The starting design was a nanobody of 117 residues, paired with a spore coat protein from Eubacteriales. It had no settled way of sitting on that target, so none of its contacts could be trusted. All structures and outcomes here were computed rather than measured, and remain plausible but untested predictions.

The target sequence was: MNEMNILTDLLEYKIMLQKWYNHALLSVVNPEAKALFTRLRDDETRDILNIQQKLLRKSTPANIIHKIFPAKPKP

The starting nanobody was: QVQLVESGGGLVQAGDSLRLSCAASGRTFDILAMGWFRQAPGKERERVASILVLLNSTDYADSVKGRFTISRDNAKRTLYLQMNTLKPEDTAVYYCAAVTFLRQKYWGQGTQVTVSS

Structure prediction before any mutation:
């Protein structure tokens, strides 16, 4: 299993969870539940940043740019 | 969801300078890279300049090296393209683009730059 694919799948999952907590926080009224969801959301944010750093370490900056922004992109 | 809005285009004379801006909004924390592309009439869209957001690593097309400078203001979430010593061949619609770590791509609507001789 490719580590890049695993990290990308995990990143997507954690972004989905962070979105879910942010959405739930719009309607939660119980103060203890609100505090818990805020902590869980912030934990996911920290994990997201860590995964992003790992993905950047997999290649040189020039190689990353040329893969994602080719000289002549197709719209 | 990321929204990109370009501004700063216009009609200028050869040799002039112009600065393009691209305001980014929405969930911008997942942006891996941003860039400027251009498309002249009858030609394919081409990369002009790009930047890896977290590393501030930049890359330029050969045709604009030394004349154009890409930069980003993280606080304002705004990407810039400083265009100096403009030539008629720089005439194009300039597009701001962003790519996330999940490889989602977002484009702005474009801003026209016209350089007359």
């Amino acid at each position: 299993m490719n580590e890049m694919n695993i990290l990308t799948d995990l990143l997507e999952y954690k972004i989905m969870l962070q979105k879910w907590y942010n959405h739930a926080l719009l309607s939660v009224v119980n103060p203890e539940a609100k505090a818990l969801f805020t902590r869980l959301r912030d934990d996911e944010t920290r994990d997201i940043l860590n995964i992003q750093q790992k993905l950047l370490r997999k290649s040189t900056p020039a190689n990353i740019i040329h893969k994602i922004f080719p000289a002549k992109p197709k719209p | 969801q990321v929204q990109l809005v370009e501004s700063g285009g216009g009609l200028v004379q050869a040799g002039d300078s112009l600065r393009l801006s691209c305001a980014a909004s929405g969930r911008t924390f997942d942006i891996l890279a941003m860039g400027w592309f251009r498309q002249a009439p009858g030609k394919e869209r081409e990369r002009v300049a790009s930047i890896l957001v977290l590393l501030n690593s930049t890359d330029y097309a050969d045709s604009v090296k030394g004349r154009f400078t890409i930069s980003r203001d993280n606080a304002k979430r705004t990407l810039y393209l400083q265009m100096n010593t403009l030539k008629p061949e720089d005439t194009a619609v300039y597009y701001c683009a962003a790519v996330t770590f999940l490889r989602q791509k977002y484009w702005g609507q474009g801003t026209q730059v016209t350089v007359s001789s």

Residues are numbered sequentially along each chain, not by an antibody scheme. CDR1, CDR2 and CDR3 are the binder's variable loops.

With A to N at position 33, in the binder's CDR1, the modelled complex seemed more loosely bound than the start. A methyl group had become a polar amide, but neither design had a reliable pose, so no contact could explain the loss.

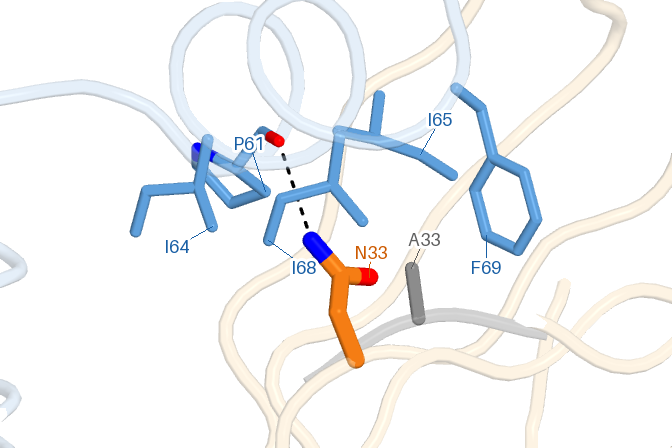
A to N at position 33 with target P61, I64, I65, I68 and F69, the old side chain in gray, the new one in orange and target residues in blue. Dashes in these pictures mark polar contacts in a single prediction; only those that persist from model to model count as bonds in the text.

A to P at position 33 was predicted to make binding weaker than in the starting design. Proline restricts the backbone and removes its amide hydrogen, which may have mattered, though the binder's placement was still uncertain.

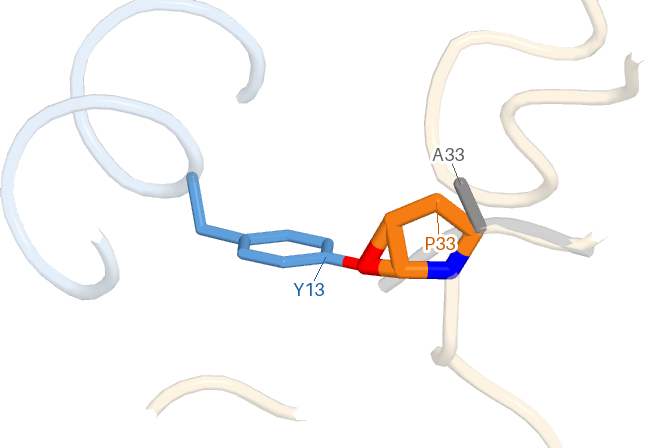
A to P at position 33 with target Y13, the old binder laid onto the new pose.

L to R at position 102, in CDR3, was a computed loss for binding. Trading a hydrophobic side chain for a long, positively charged one did not settle the nanobody on any site.

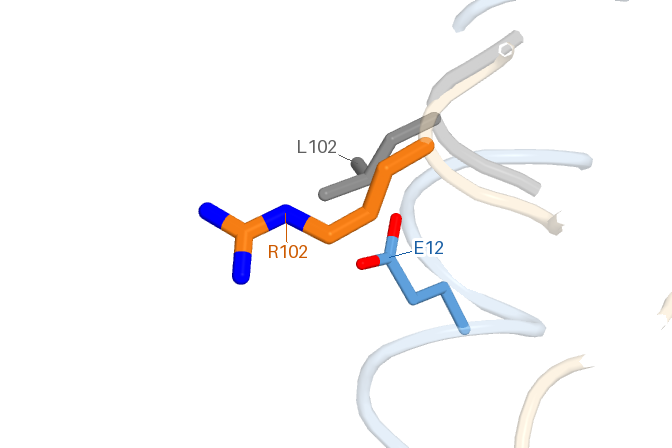
L to R at position 102 with target E12, the old binder laid onto the new pose.

Given L to Y at position 102, the variant was expected to fall short of the start in binding the target. It offered an aromatic ring and a hydroxyl, but again there were no dependable contacts to interpret.

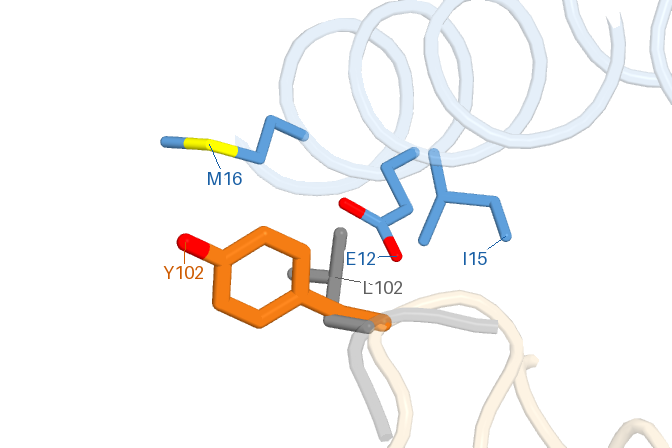
L to Y at position 102 with target E12, I15 and M16, the old binder laid onto the new pose.

S to I at position 57, in CDR2, gave a binder predicted to be looser than the start. The added hydrophobic bulk left the pose unresolved, and the starting sequence remained the best design so far.

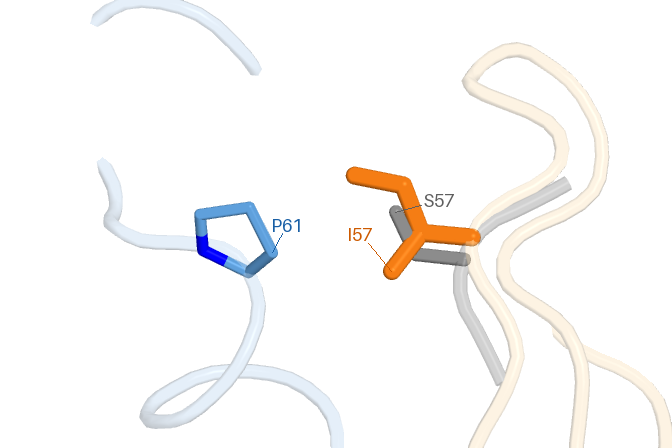
S to I at position 57 with target P61.

With A to L at position 33, the modelled complex seemed more tightly bound. A credible pose emerged, in which binder L33 rested against target I65, I68 and F69, a hydrophobic patch where a helix runs into a loop. Leucine reaches farther than alanine and plausibly helped shield that patch from water. The mutation was carried forward.

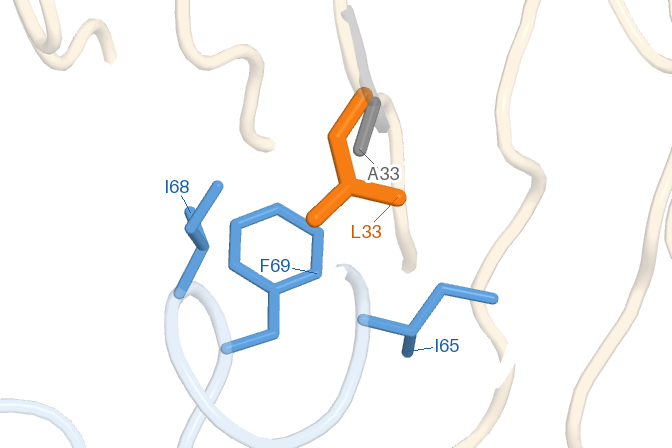
A to L at position 33 with target I65, I68 and F69.

L to M at position 52, in CDR2, was predicted to make binding much weaker than in the best design so far. Binder L52 had nestled among target P61, I64 and I65, and with methionine the pose became unreliable. Both residues are hydrophobic, so the site probably favored leucine's compact, branched shape.

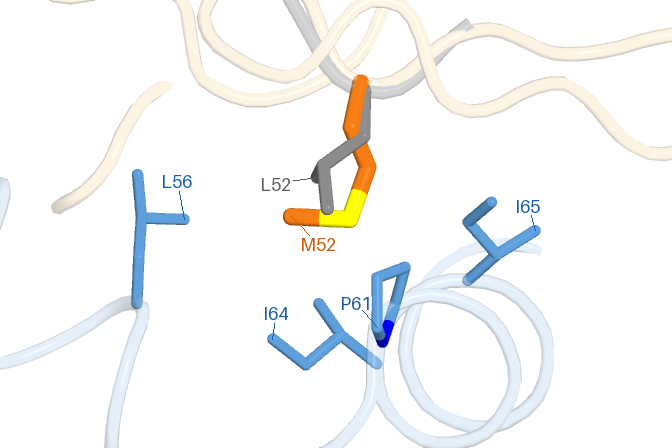
L to M at position 52 with target L56, P61, I64 and I65.

R to L at position 103, in CDR3, was a predicted loss for binding. The arginine had leaned on target I68, as the carbon stem of a charged side chain can. Leucine might seem a natural partner for isoleucine, yet the variant had no clear placement, and the contacts did not reveal why.

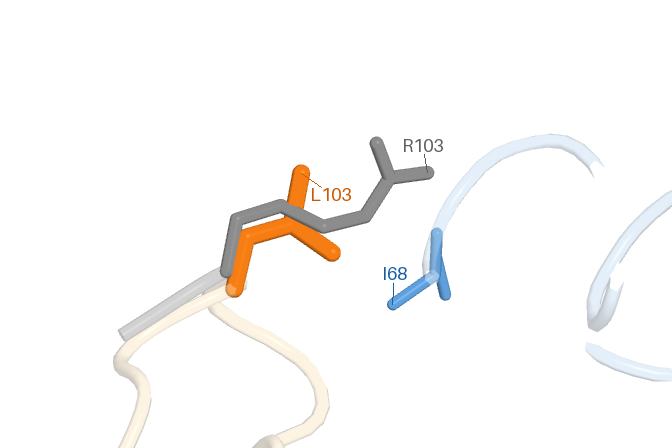
R to L at position 103 with target I68.

Given L to T at position 102, the variant was expected to bind less well than the best design so far. Leucine had lain against L11 and E12 on a target helix, whereas threonine reached only E12. Losing the hydrophobic contact with L11 was a likely cost of the shorter, more polar side chain.

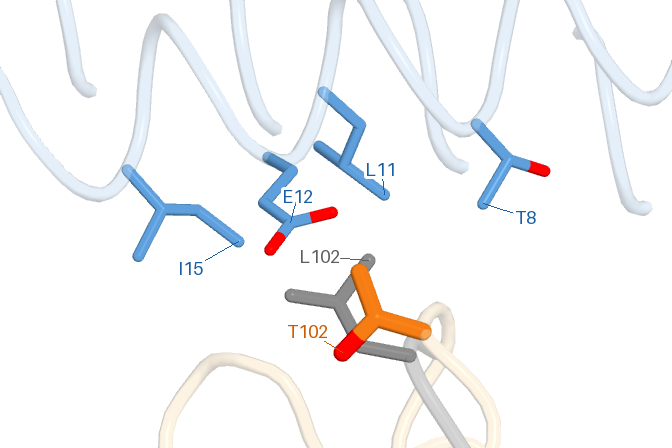
L to T at position 102 with target T8, L11, E12 and I15.

L to V at position 33 left predicted binding about on par with the best design so far. Valine kept target I68 and F69 but no longer reached I65, which suggested that this position did not need to cover the whole patch. Leucine stayed in place.

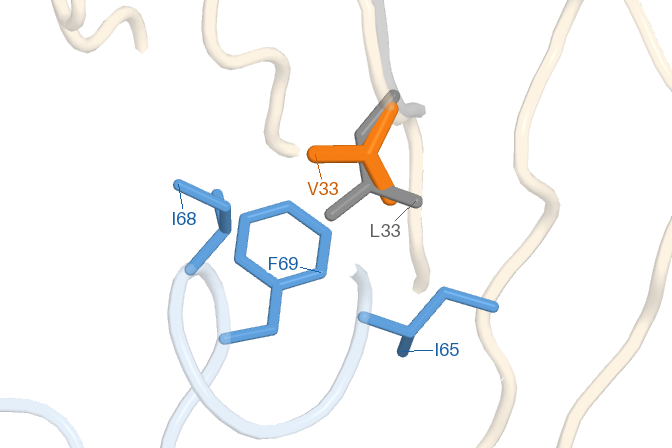
L to V at position 33 with target I65, I68 and F69.

With L to R at position 52, the computed complex seemed far more loosely bound. Leucine's fit against target P61, I64 and I65 gave way to an uncertain pose. Those nonpolar side chains could offer little compensation for burying a charge, and arginine's length may also have been hard to accommodate.

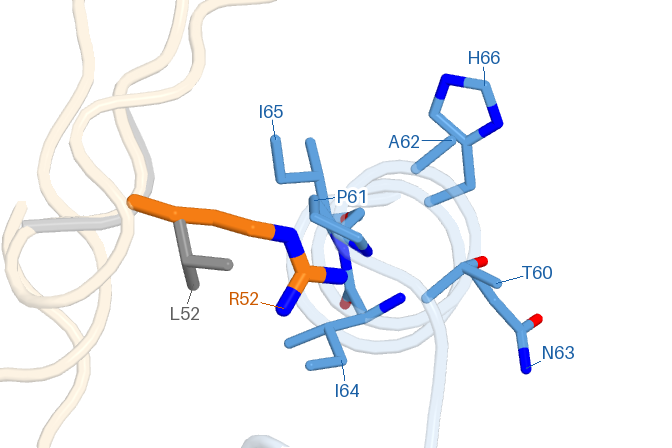
L to R at position 52 with target T60 through H66, the variant laid onto the earlier design's pose.

G to R at position 35, together with L to A at position 52, was predicted to weaken binding greatly. Binder G35, in CDR1, had only grazed target F69, while L52 had engaged P61, I64 and I65. The variant could not be placed reliably. Arginine may have crowded F69 and alanine may have left a hollow, but their effects could not be separated.

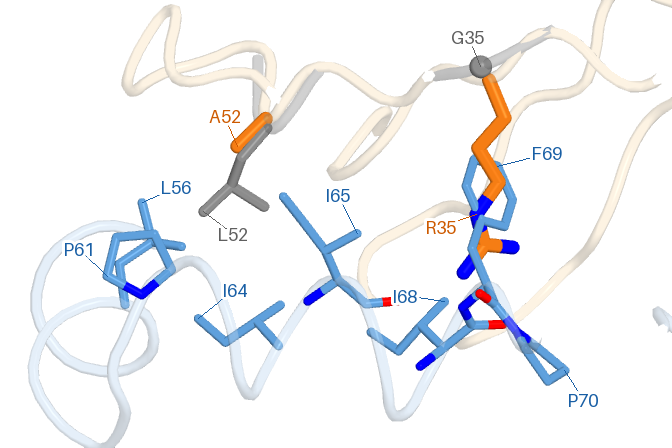
G to R at position 35 and L to A at position 52 with target P61, I64, I65, I68 and F69, the variant laid onto the earlier design's pose.

L to Y at position 52, with L to S at position 102, was a large computed loss for binding. The leucines had met separate stretches of the target, the first at P61, I64 and I65 and the second at L11 and E12. No trustworthy pose survived their replacement. The bulky ring, the small polar serine or both could have been responsible.

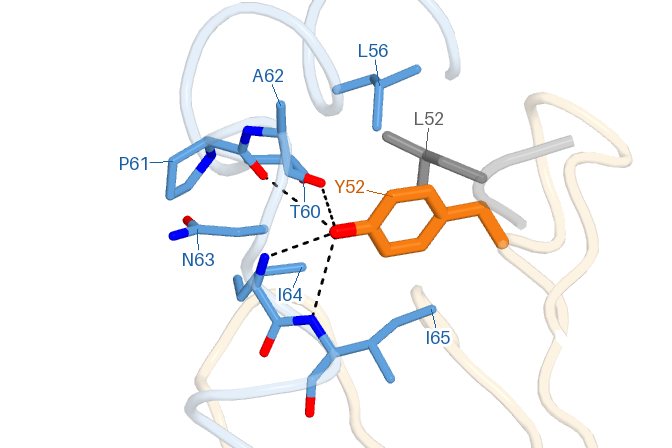
L to Y at position 52 with target L56 and T60 through I65.

Given L to Y at position 33, the variant was expected to fall far short of the best design so far. Leucine had fitted against target I65, I68 and F69, but with tyrosine the binder lost its defined position. The rigid ring was perhaps too large for the space.

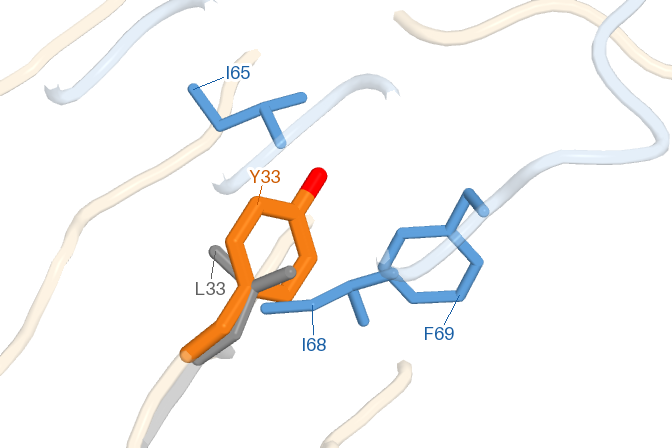
L to Y at position 33 with target I65, I68 and F69.

D to V at position 59 and R to S at position 103 gave a binder predicted to be looser than the best design so far. In CDR2, valine preserved the aspartate's contact with target I65 but could not make its hydrogen bond to H66. Serine lost the arginine's contact with target I68 and found no lasting partner. Either change could have contributed.

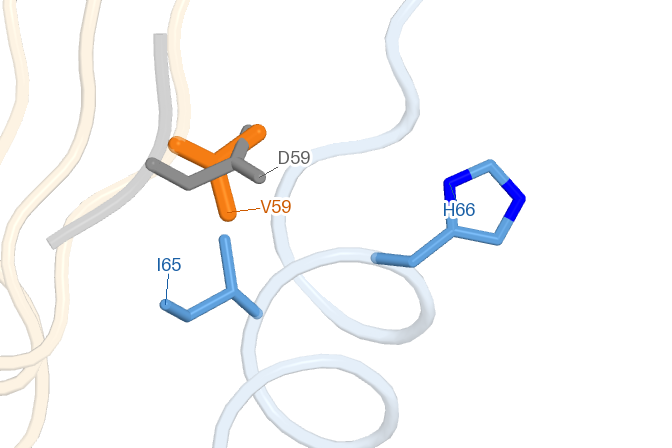
D to V at position 59 with target I65 and H66.

With L to I at position 52 and L to F at position 102, the modelled complex seemed about as tightly bound as the best design so far. Isoleucine retained target P61, I64 and I65 and added L56, while phenylalanine retained L11 and E12 and added T8 and I15. Touching more of the target thus brought no clear benefit, although one mutation might have offset the other. Neither was kept.

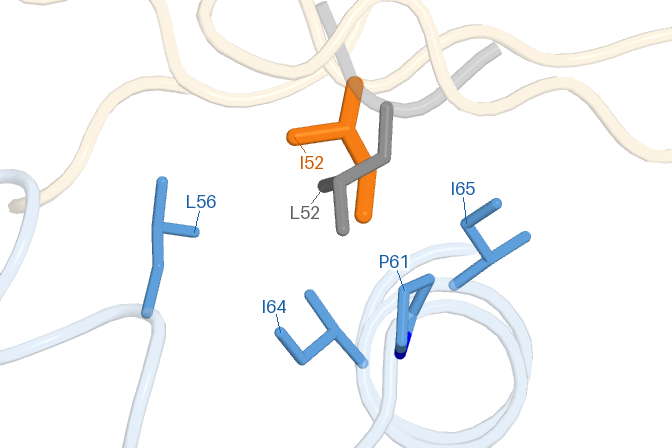
L to I at position 52 with target L56, P61, I64 and I65.

L to G at position 33 was predicted to make binding stronger. Glycine gave up target I65 and merely brushed I68 and F69. Meanwhile, binder L32 came to rest on I68, and binder D59 lost its hydrogen bond to target H66.

Glycine's backbone freedom may have let the loop settle differently, with L32 taking over part of the patch. Size alone could not explain this position, since glycine and leucine both improved on alanine. Leucine or valine perhaps worked by direct contact, and glycine by letting a neighbor approach. G33 was carried forward.

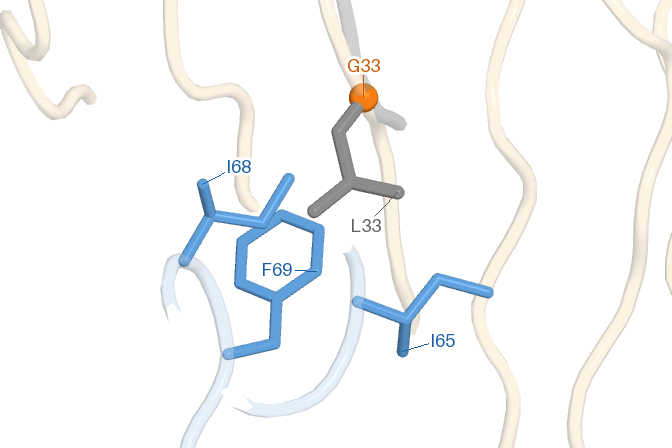
L to G at position 33 with target I65, I68 and F69.

L to Q at position 54, with R to G at position 103, was a large predicted gain for binding. In CDR2, leucine had touched only target L56. Glutamine kept that contact and formed hydrogen bonds to target Q52 and Q53, its carbon stem and amide tip suiting a helix with adjacent nonpolar and polar residues.

Binder R103 had no persistent contact by this stage, and neither did the glycine. Elsewhere, binder D30 lost its hydrogen bond to target Q52, and framework residue R47 lost its packing and backbone hydrogen bond with target A71. The glutamine's bonds were an appealing explanation, but glycine could have altered CDR3, and neither mutation was tried alone. Both were carried forward.

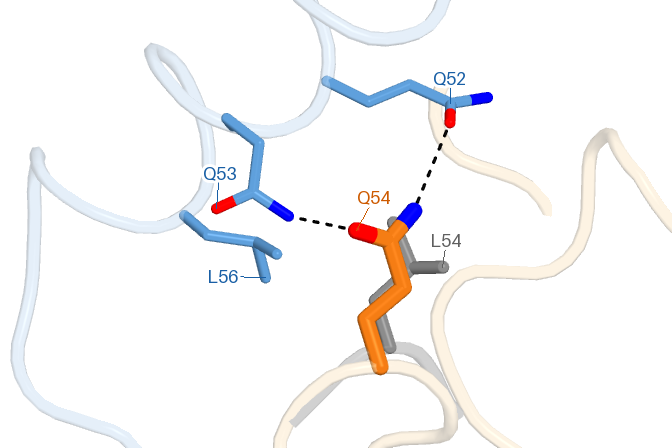
L to Q at position 54 with target Q52, Q53 and L56.

Given R to Y at position 27 and L to M at position 52, the variant was expected to bind far less well than the best design so far. In CDR1, tyrosine kept the arginine's hydrogen bond to target Q18 and its contact with K19, added I15, and removed a positive charge close to that lysine. Methionine held on to target I64 but lost P61 and I65.

Binder D30 also gained contact with target I15 and a hydrogen bond to Q52, while binder S57 and L102 let go of P61 and I15, respectively. Methionine was the likelier cause, having been very costly on its own earlier, but the tyrosine's separate effect remained unknown.

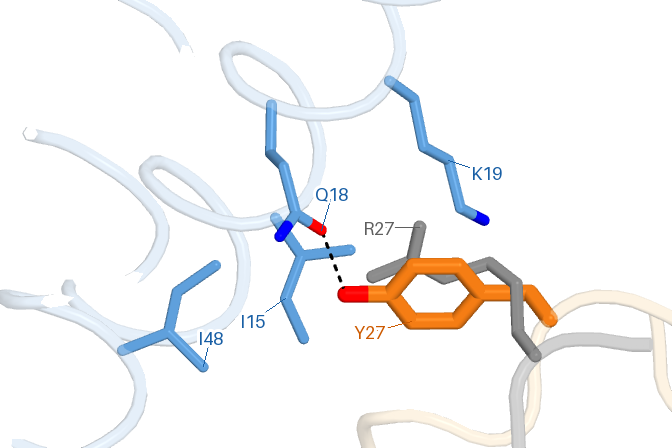
R to Y at position 27 with target I15, Q18, K19 and I48.

The best design overall carried A to G at position 33, L to Q at position 54 and R to G at position 103. It had a confidently modelled interface and was predicted to bind far better than the start.

Its sequence was: QVQLVESGGGLVQAGDSLRLSCAASGRTFDILGMGWFRQAPGKERERVASILVQLNSTDYADSVKGRFTISRDNAKRTLYLQMNTLKPEDTAVYYCAAVTFLGQKYWGQGTQVTVSS

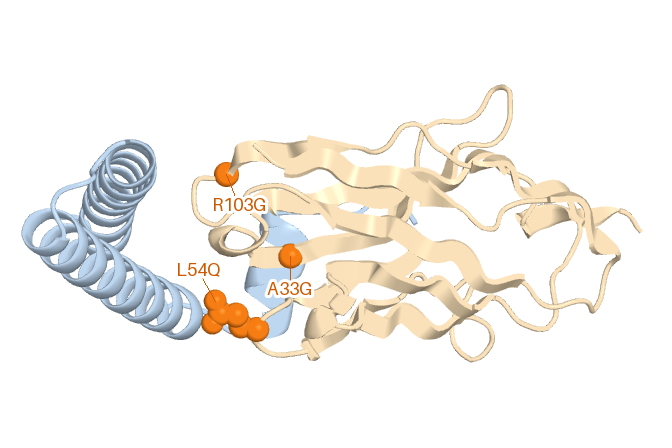
The whole final complex, with the target in pale blue, the binder in pale orange and side chains that differ from the start as orange spheres.

Taken together, the predictions favored a binder that covered the target's hydrophobic helical surfaces with well-fitted side chains. Binder L52 sat against target P61, I64 and I65, flanked by S57 on P61, D59 on I65 and L55 on L56. Binder L32 and V99 covered target I68, while F37, S50, A97 and V99 gathered around target F69. Binder F29 lay on target T45, I48 and L49, F101 bridged L11 to Q52, L55 and L56, and L102 met L11, E12 and I15. Polar groups completed the interface, with hydrogen bonds from binder Q54 to target Q52 and Q53, from the F29 backbone to Q52, and from R27 to Q18.

The favored choices were a branched aliphatic residue at position 52 and a sizeable nonpolar one at 102, with leucine at both matched only by isoleucine and phenylalanine together. Position 33 did best with glycine, followed by leucine or valine, and glutamine at 54 was favored in combination with glycine at 103. The predictions argued against methionine or arginine at 52, asparagine, proline or tyrosine at 33, and charged or hydroxyl-bearing side chains at 102. Alanine and tyrosine at 52 also fared poorly, though they were tried only alongside other mutations. Simply adding hydrophobicity, as with isoleucine at 57 or leucine at 103, lowered predicted binding.